# Designing a nanobody against a bacterial aldolase

The target is bacterial 2-dehydro-3-deoxy-phosphogluconate aldolase: MGKVRVVPVLTIEDAESAPNLVSALVAGGLRVVEVTLRTPAALQAIQRAANEVADAVVGAGSVTSSSAVGIAIDAGAQFIVSPGLDEGVITACLDRGVAVIPGIATASELLHAIALGVDVVKLFPAEVVGGPAMISALSAVWPDVRFMPTGGISATNARNYFTLPQVLAVGGSWMVSSSAVGTGDWASITASAVTALELTRELP

The starting binder is a nanobody (VHH): QLQLVESGGGLVQAGGSLRLSCTASGSTFYMGWFRQGPGKEREFVAVISKYGGSTYYVDSVKGRFTISRDNAKNTLYLQMNSLKSEDTAVYYCAAGDTFFRLIDYWGKGTRVTVSS

Predicted complex (target, then binder):
Amino acid sequence: MGKVRVVPVLTIEDAESAPNLVSALVAGGLRVVEVTLRTPAALQAIQRAANEVADAVVGAGSVTSSSAVGIAIDAGAQFIVSPGLDEGVITACLDRGVAVIPGIATASELLHAIALGVDVVKLFPAEVVGGPAMISALSAVWPDVRFMPTGGISATNARNYFTLPQVLAVGGSWMVSSSAVGTGDWASITASAVTALELTRELP
Amino acid sequence: QLQLVESGGGLVQAGGSLRLSCTASGSTFYMGWFRQGPGKEREFVAVISKYGGSTYYVDSVKGRFTISRDNAKNTLYLQMNSLKSEDTAVYYCAAGDTFFRLIDYWGKGTRVTVSS
């Protein structure tokens, strides 16, 4: 499994499109995807993508309770992302041997995540809570913590995060056009994924 | 393909101690221990991350088991103290090579038998 630097965050309205969407992202080099639980189609989308796209690593996002962890893992989710810090979510994931990336926005939440055995966290919503500056500040206190910032990240600001050594990957949706998904323009999705990946390769 | 090789299993009396080792053939992000007792499903025991060394244990082993790793040697350890008959199991080393995969690779296991 190569170095993963960009994680598409997908809100899937139609589970039928999930295998094609995820395959297009994988073809563009983005093998790790996060499917949010915000739509009625989400669990079926996770199941379809995880079962039908062998090269993909499919996680569930917007997971906010321990029961939702169980449901998402049973549907095929291979990792869990939460928008905030909840002990029940973290322990449910770790007890089942599934990676969890809890959202944090404050130093107190980061301390709590570390106490629960997690040192890779999502800064969420990244652009709202200070973005690269917040990560720099937290990293000065906790140099061994690593971040996946998510929220408000786009092609125009993603590089600001990649300059930070504590940033493992960024989460975002800018490479997934709603109109391209709606019209089945998978070639356009693949091209956008390639462009997103190029942002990681141009770092000085 | 990452290879994981466990060692250190054996027969030990209840109340005794045992140390398991697992050597990985390459770099890992997460490493952990699972176990499978007779007639039971494989269950989580402990995990440790590559950076900060953050650890998590199942409640039944907290205070008795200590997980640690030596990143220079790609080696994982499990120090098991105050062993109980219910700790009898095949212990599997597990590893993930990215921060999105807690478990992606498994060892063949090492048997631990705790006698009364």

Residues are numbered sequentially along each chain, not by an antibody scheme. Structures and binding changes alike are computed, with nothing measured in the lab.

The site combines a hydrophobic patch, largely on strands, with neighboring loops and a helix. Binder F100 lies against target V4, V7, V32, F79, I101 and M148. Binder S49 and S54 hydrogen-bond to the target's acidic loop residue D119, binder L102 and I103 rest along the target's G97–A99 loop, and binder F44 and Y56 meet the helix carrying target D95. Each design below modifies the working design, meaning the best one so far.

Design 1. What does K50Y do to binding? Prediction: Decline, and a large one. Binder K50 has no stable contact with the target, yet with tyrosine there the nanobody cannot be placed reliably. Lost contacts do not explain this, though a positive charge may be useful near target D119 and D144. The starting sequence remains the working design.

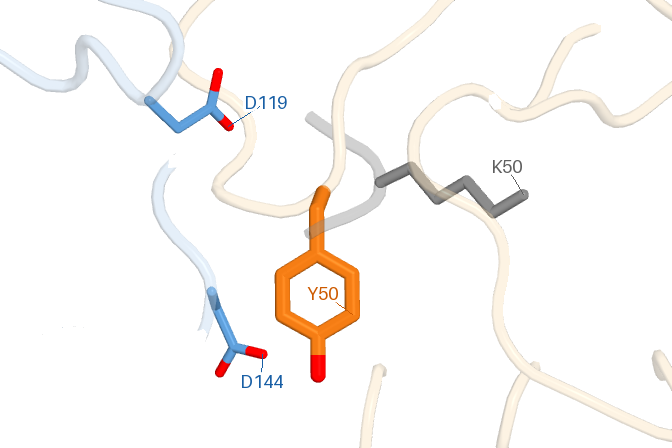
K50Y near target D119 and D144, with the old side chain in gray, the new one in orange and target residues in blue. Only one of the repeated predictions is pictured each time, with dashes for its possible hydrogen bonds; some don't hold up in repeat predictions, and the text doesn't count them.

Design 2. Is K50Y+L102R beneficial, detrimental or neutral? Prediction: Detrimental, strongly so. Binder L102 originally lies against target G97, V98 and A99, but the variant has no dependable binding position. Since K50Y does similar damage alone, this says little about L102R. Neither replacement is kept.

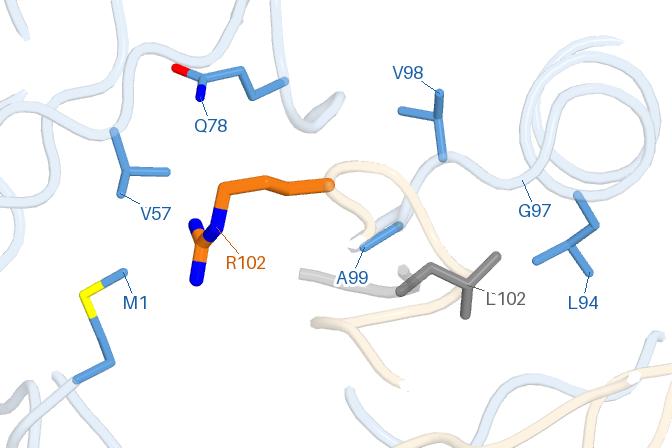
L102R, overlaid on the earlier design's pose, with target Q78, G97, V98 and A99.

Design 3. Is binding up, down or flat after F29M? Prediction: Down, sharply. Binder F29 sits against target V120 and L168, and with methionine no convincing complex emerges. Both side chains are hydrophobic, so the ring's shape and rigidity may be what matters. F29 stays.

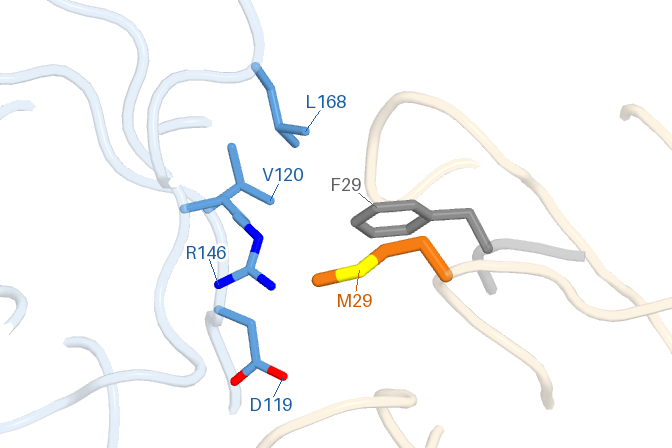
F29M beside target D119, V120, R146 and L168.

Design 4. Would S49Q bind less well than the working design? Prediction: No, it would bind better. Binder S49 hydrogen-bonds to target D119. Glutamine bonds to the backbone of target G117 and D119 and rests against V118 and D119. Its longer, neutral side chain appears to fit this loop better, even though binder F29 loses touch with target L168 and binder S54 no longer presses against target D119. S49Q joins the working design.

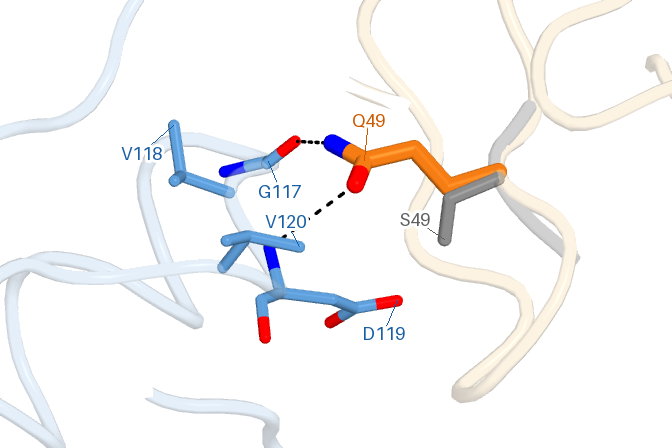
S49Q with target G117, V118, D119 and V120.

Design 5. What word describes the effect of G53D on binding? Prediction: Decline, a steep one. The backbone of binder G53 hydrogen-bonds to target D119, whereas the variant's placement is uncertain. Aspartate would add bulk and bring two negative charges together, and either could disturb that bond. G53 is retained.

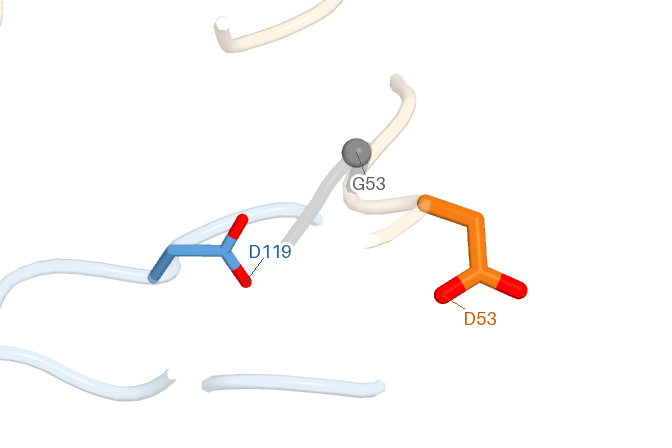
G53D, overlaid on the earlier design's pose, beside target D119.

Design 6. Which label fits Q49R: beneficial, detrimental or neutral? Prediction: Detrimental, by a wide margin. Binder Q49 bonds to the backbone of target G117 and D119, and arginine leaves no trustworthy arrangement to inspect. A positive charge looks attractive beside an aspartate, but arginine is probably too long to reproduce glutamine's fit. Q49 stays.

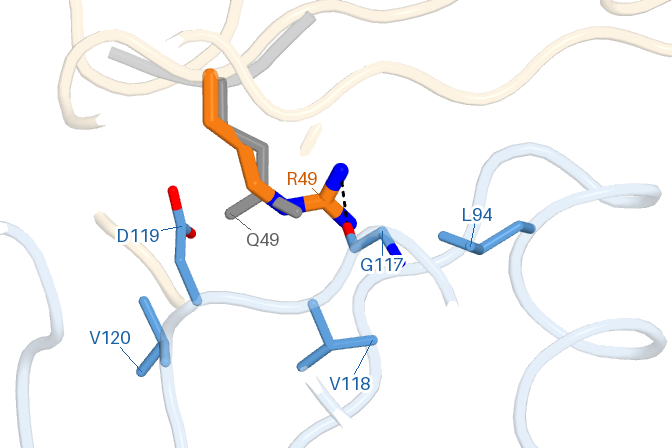
Q49R with target L94 and the G117–V120 stretch.

Design 7. Does Y30Q+G52A send binding up, down or leave it flat? Prediction: Up. Binder Y30 leans on target A99, which glutamine only grazes. Binder A52 keeps glycine's backbone bond to target D119 and adds packing against D119 and D144. Binder Y51 also gains a backbone bond to target D119 and contact with D119 and V120. In exchange, binder Q49 and S54 lose their bonds to target D119, and binder F29 leaves target V120. The new methyl group may fill a small gap, but the effects of the two replacements cannot be separated. Both are carried forward.

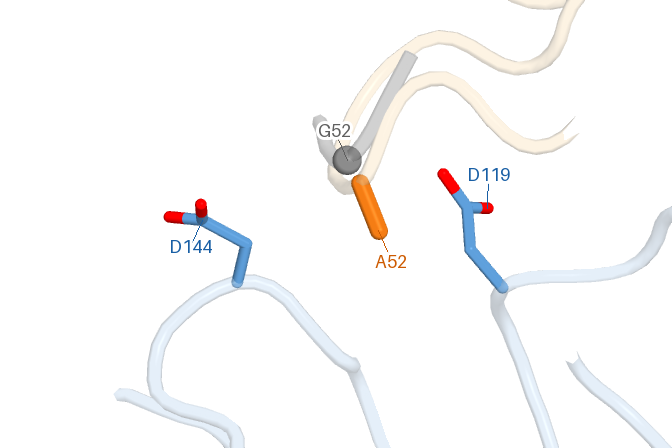
G52A beside target D119 and D144.

Design 8. Would G53T+F99I bind less well than the working design? Prediction: Yes, less well. Threonine at binder position 53 loses glycine's backbone bond to target D119 and hardly reaches that residue. At binder position 99, isoleucine keeps contact with target V120 and trades I101 for L168. The lost bond is a plausible cause, though this pair alone cannot establish it. The working design is unchanged.

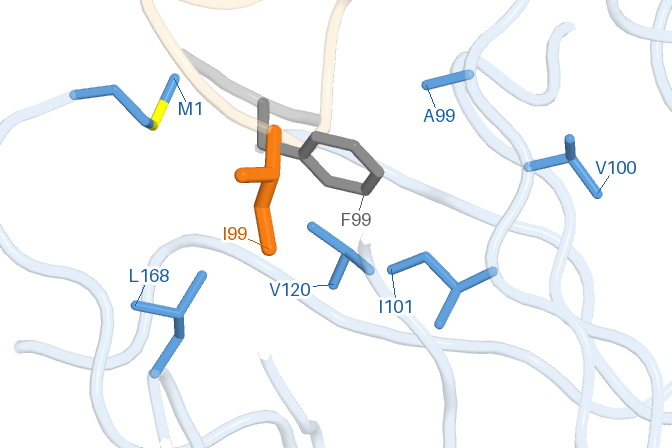
F99I, from the paired replacement, with target I101, V120 and L168.

Design 9. What follows for binding from F99I alone? Prediction: Improvement. Binder I99 again touches target V120 and L168, where phenylalanine touches I101 and V120. A compact, branched side chain seems to suit this hydrophobic surface. The comparison also points to G53T as the liability in design 8. With both aspartate and threonine unfavorable, binder position 53 probably needs glycine's small size or backbone freedom. F99I is adopted.

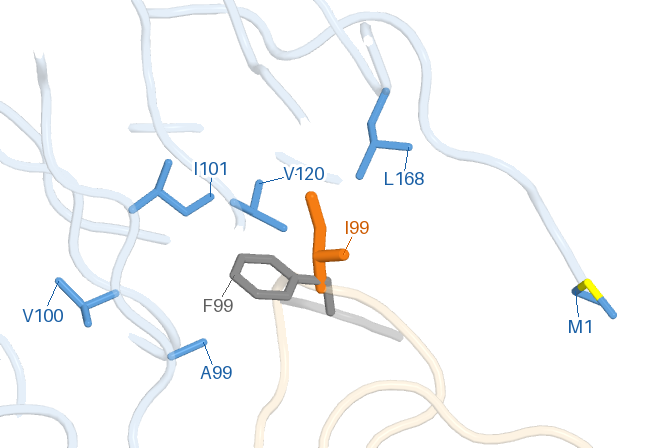
F99I alone, with target M1, I101, V120 and L168.

Design 10. Does S54R count as beneficial, detrimental or neutral? Prediction: Detrimental, heavily. Binder S54 nestles against target G117 and V118 and hydrogen-bonds to the V118 backbone. With arginine, the nanobody finds no clear position, perhaps because so large a group cannot fit where a hydroxyl approaches the main chain. S54 remains.

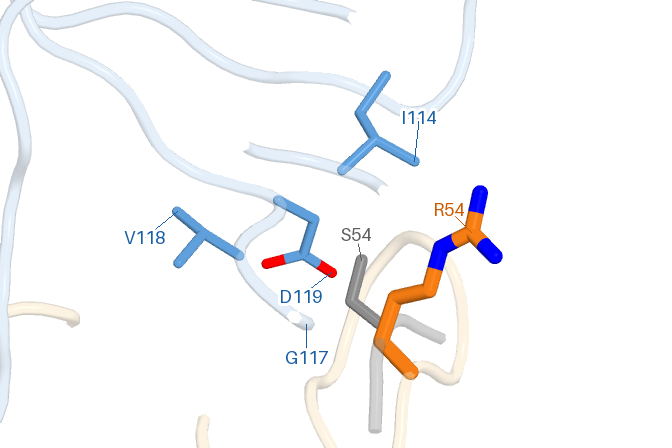
S54R near target I114, G117, V118 and D119.

Design 11. Up, down or flat: where does binding go with Q49R in the updated working design? Prediction: Down, far down. Binder Q49 now bonds to the backbone of target G117 and touches V118 and D119. Arginine again leaves the complex poorly defined, suggesting a mismatch that the intervening replacements do not relieve. Glutamine is kept.

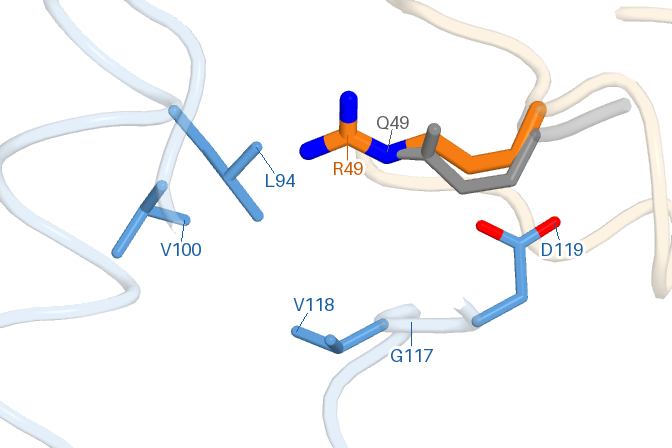
Q49R with target L94, V100, G117, V118 and D119.

Design 12. Would Y51H weaken binding relative to the working design? Prediction: Yes, it would. Binder Y51 spreads across target D119, V120, R146 and L168. Histidine preserves the backbone bond to target D119 but lies against only R146. The smaller, more polar ring apparently covers too little of this surface, and Y51 stays.

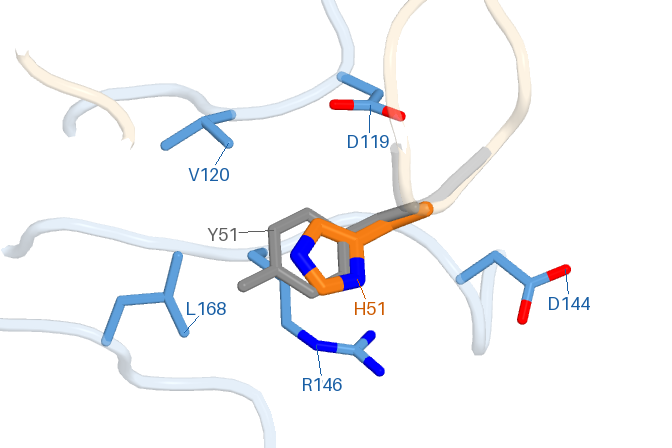
Y51H among target D119, V120, D144, R146 and L168.

Design 13. What verdict sums up binding after S54G? Prediction: Decline, a severe one. Glycine lacks the hydroxyl of binder S54, loses the bond to the target V118 backbone and only brushes target G117 and D119. Binder Q49 also loses contact with target V118. Together with S54R, this suggests the position needs a side chain that is both small and able to hydrogen-bond. Serine is retained.

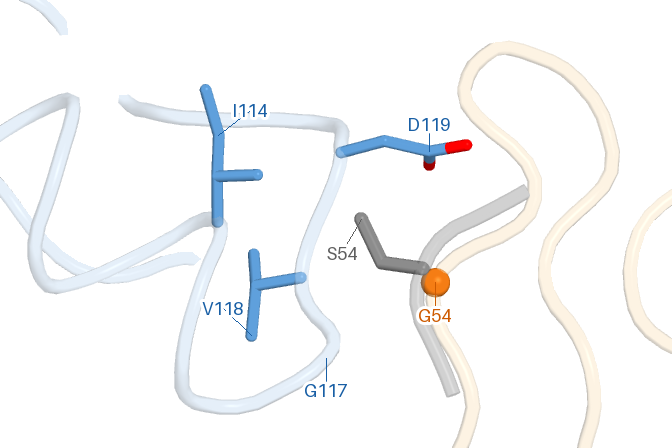
S54G near target I114, G117, V118 and D119.

Design 14. Is L102R on its own beneficial, detrimental or neutral? Prediction: Beneficial. Binder L102 touches target G97 and V98. Arginine keeps the V98 contact and forms hydrogen bonds through its backbone with target Q78. Elsewhere, binder Q30 and the backbone of binder I103 gain bonds to the target G97 backbone, and binder V47 meets target L94. No salt bridge appears, so the benefit may come from a better-seated loop. The replacement, whose effect K50Y may have masked in design 2, enters the working design.

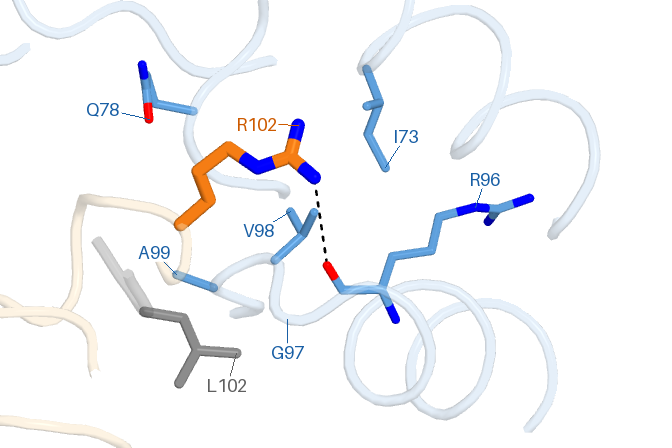
L102R with target I73, Q78 and the R96–A99 stretch.

Design 15. After I103H, is binding up, down or flat? Prediction: Down, by a lot. Histidine still touches target G97 but loses the backbone-to-backbone bond that binder I103 makes there. The links from binder Q30 to target G97 and from binder V47 to target L94 also vanish. Branched isoleucine may help hold the main chain in the shape these contacts require, and it stays.

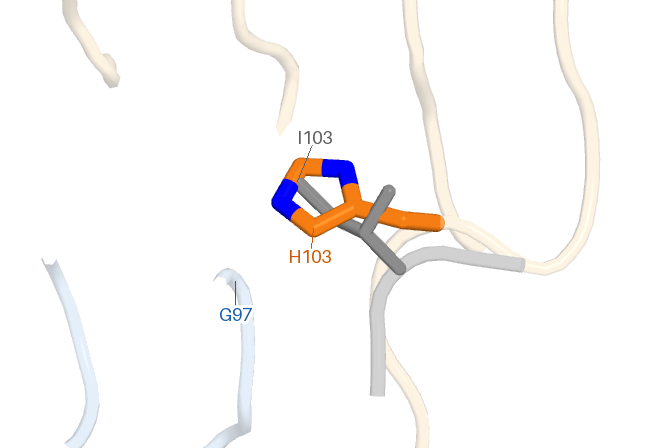
I103H beside target G97.

The best design overall carries Y30Q+S49Q+G52A+F99I+L102R. It is predicted to bind far better than the start, and its interface is modelled with confidence.

Its sequence is: QLQLVESGGGLVQAGGSLRLSCTASGSTFQMGWFRQGPGKEREFVAVIQKYAGSTYYVDSVKGRFTISRDNAKNTLYLQMNSLKSEDTAVYYCAAGDTIFRRIDYWGKGTRVTVSS

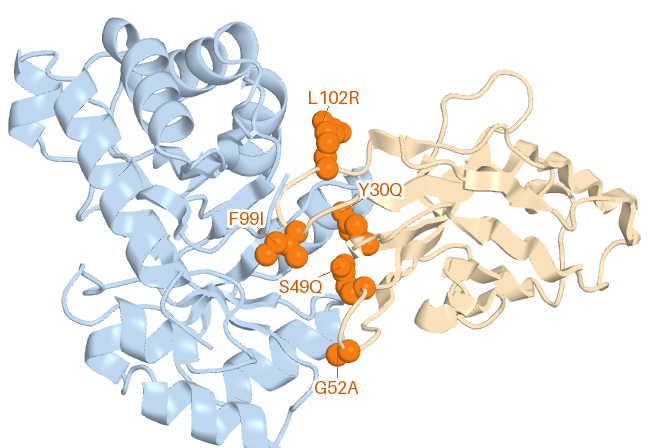
The whole final complex, with the target in pale blue, the binder in pale orange and side chains that differ from the start as orange spheres.

What does this target want from a binder? Around the target's G117–D119 loop, the predictions favor a close fit by neutral residues. Binder Q49 and S54 bond to the target backbone, while the backbone of binder positions 51–53 bonds to target D119. That stretch does best with a broad aromatic ring at 51 and glycine at 53. Alanine at 52 is favored too, though tested only together with Q30.

On the hydrophobic surface, the predictions favor phenylalanine at binder position 29 and isoleucine at 99, both against target V120. Binder F100 covers the strand patch, and binder F44 and Y56 meet the target helix, although these positions are never varied. Near target Q78 and G97, binder R102 and I103 support backbone hydrogen bonding.

The predictions argue against putting arginine at binder position 49 or 54, however tempting target D119 looks, and against enlarging G53 or removing the S54 side chain. They also disfavor methionine at 29, histidine at 51 or 103, and tyrosine in place of binder K50, even though that lysine makes no lasting contact with the target.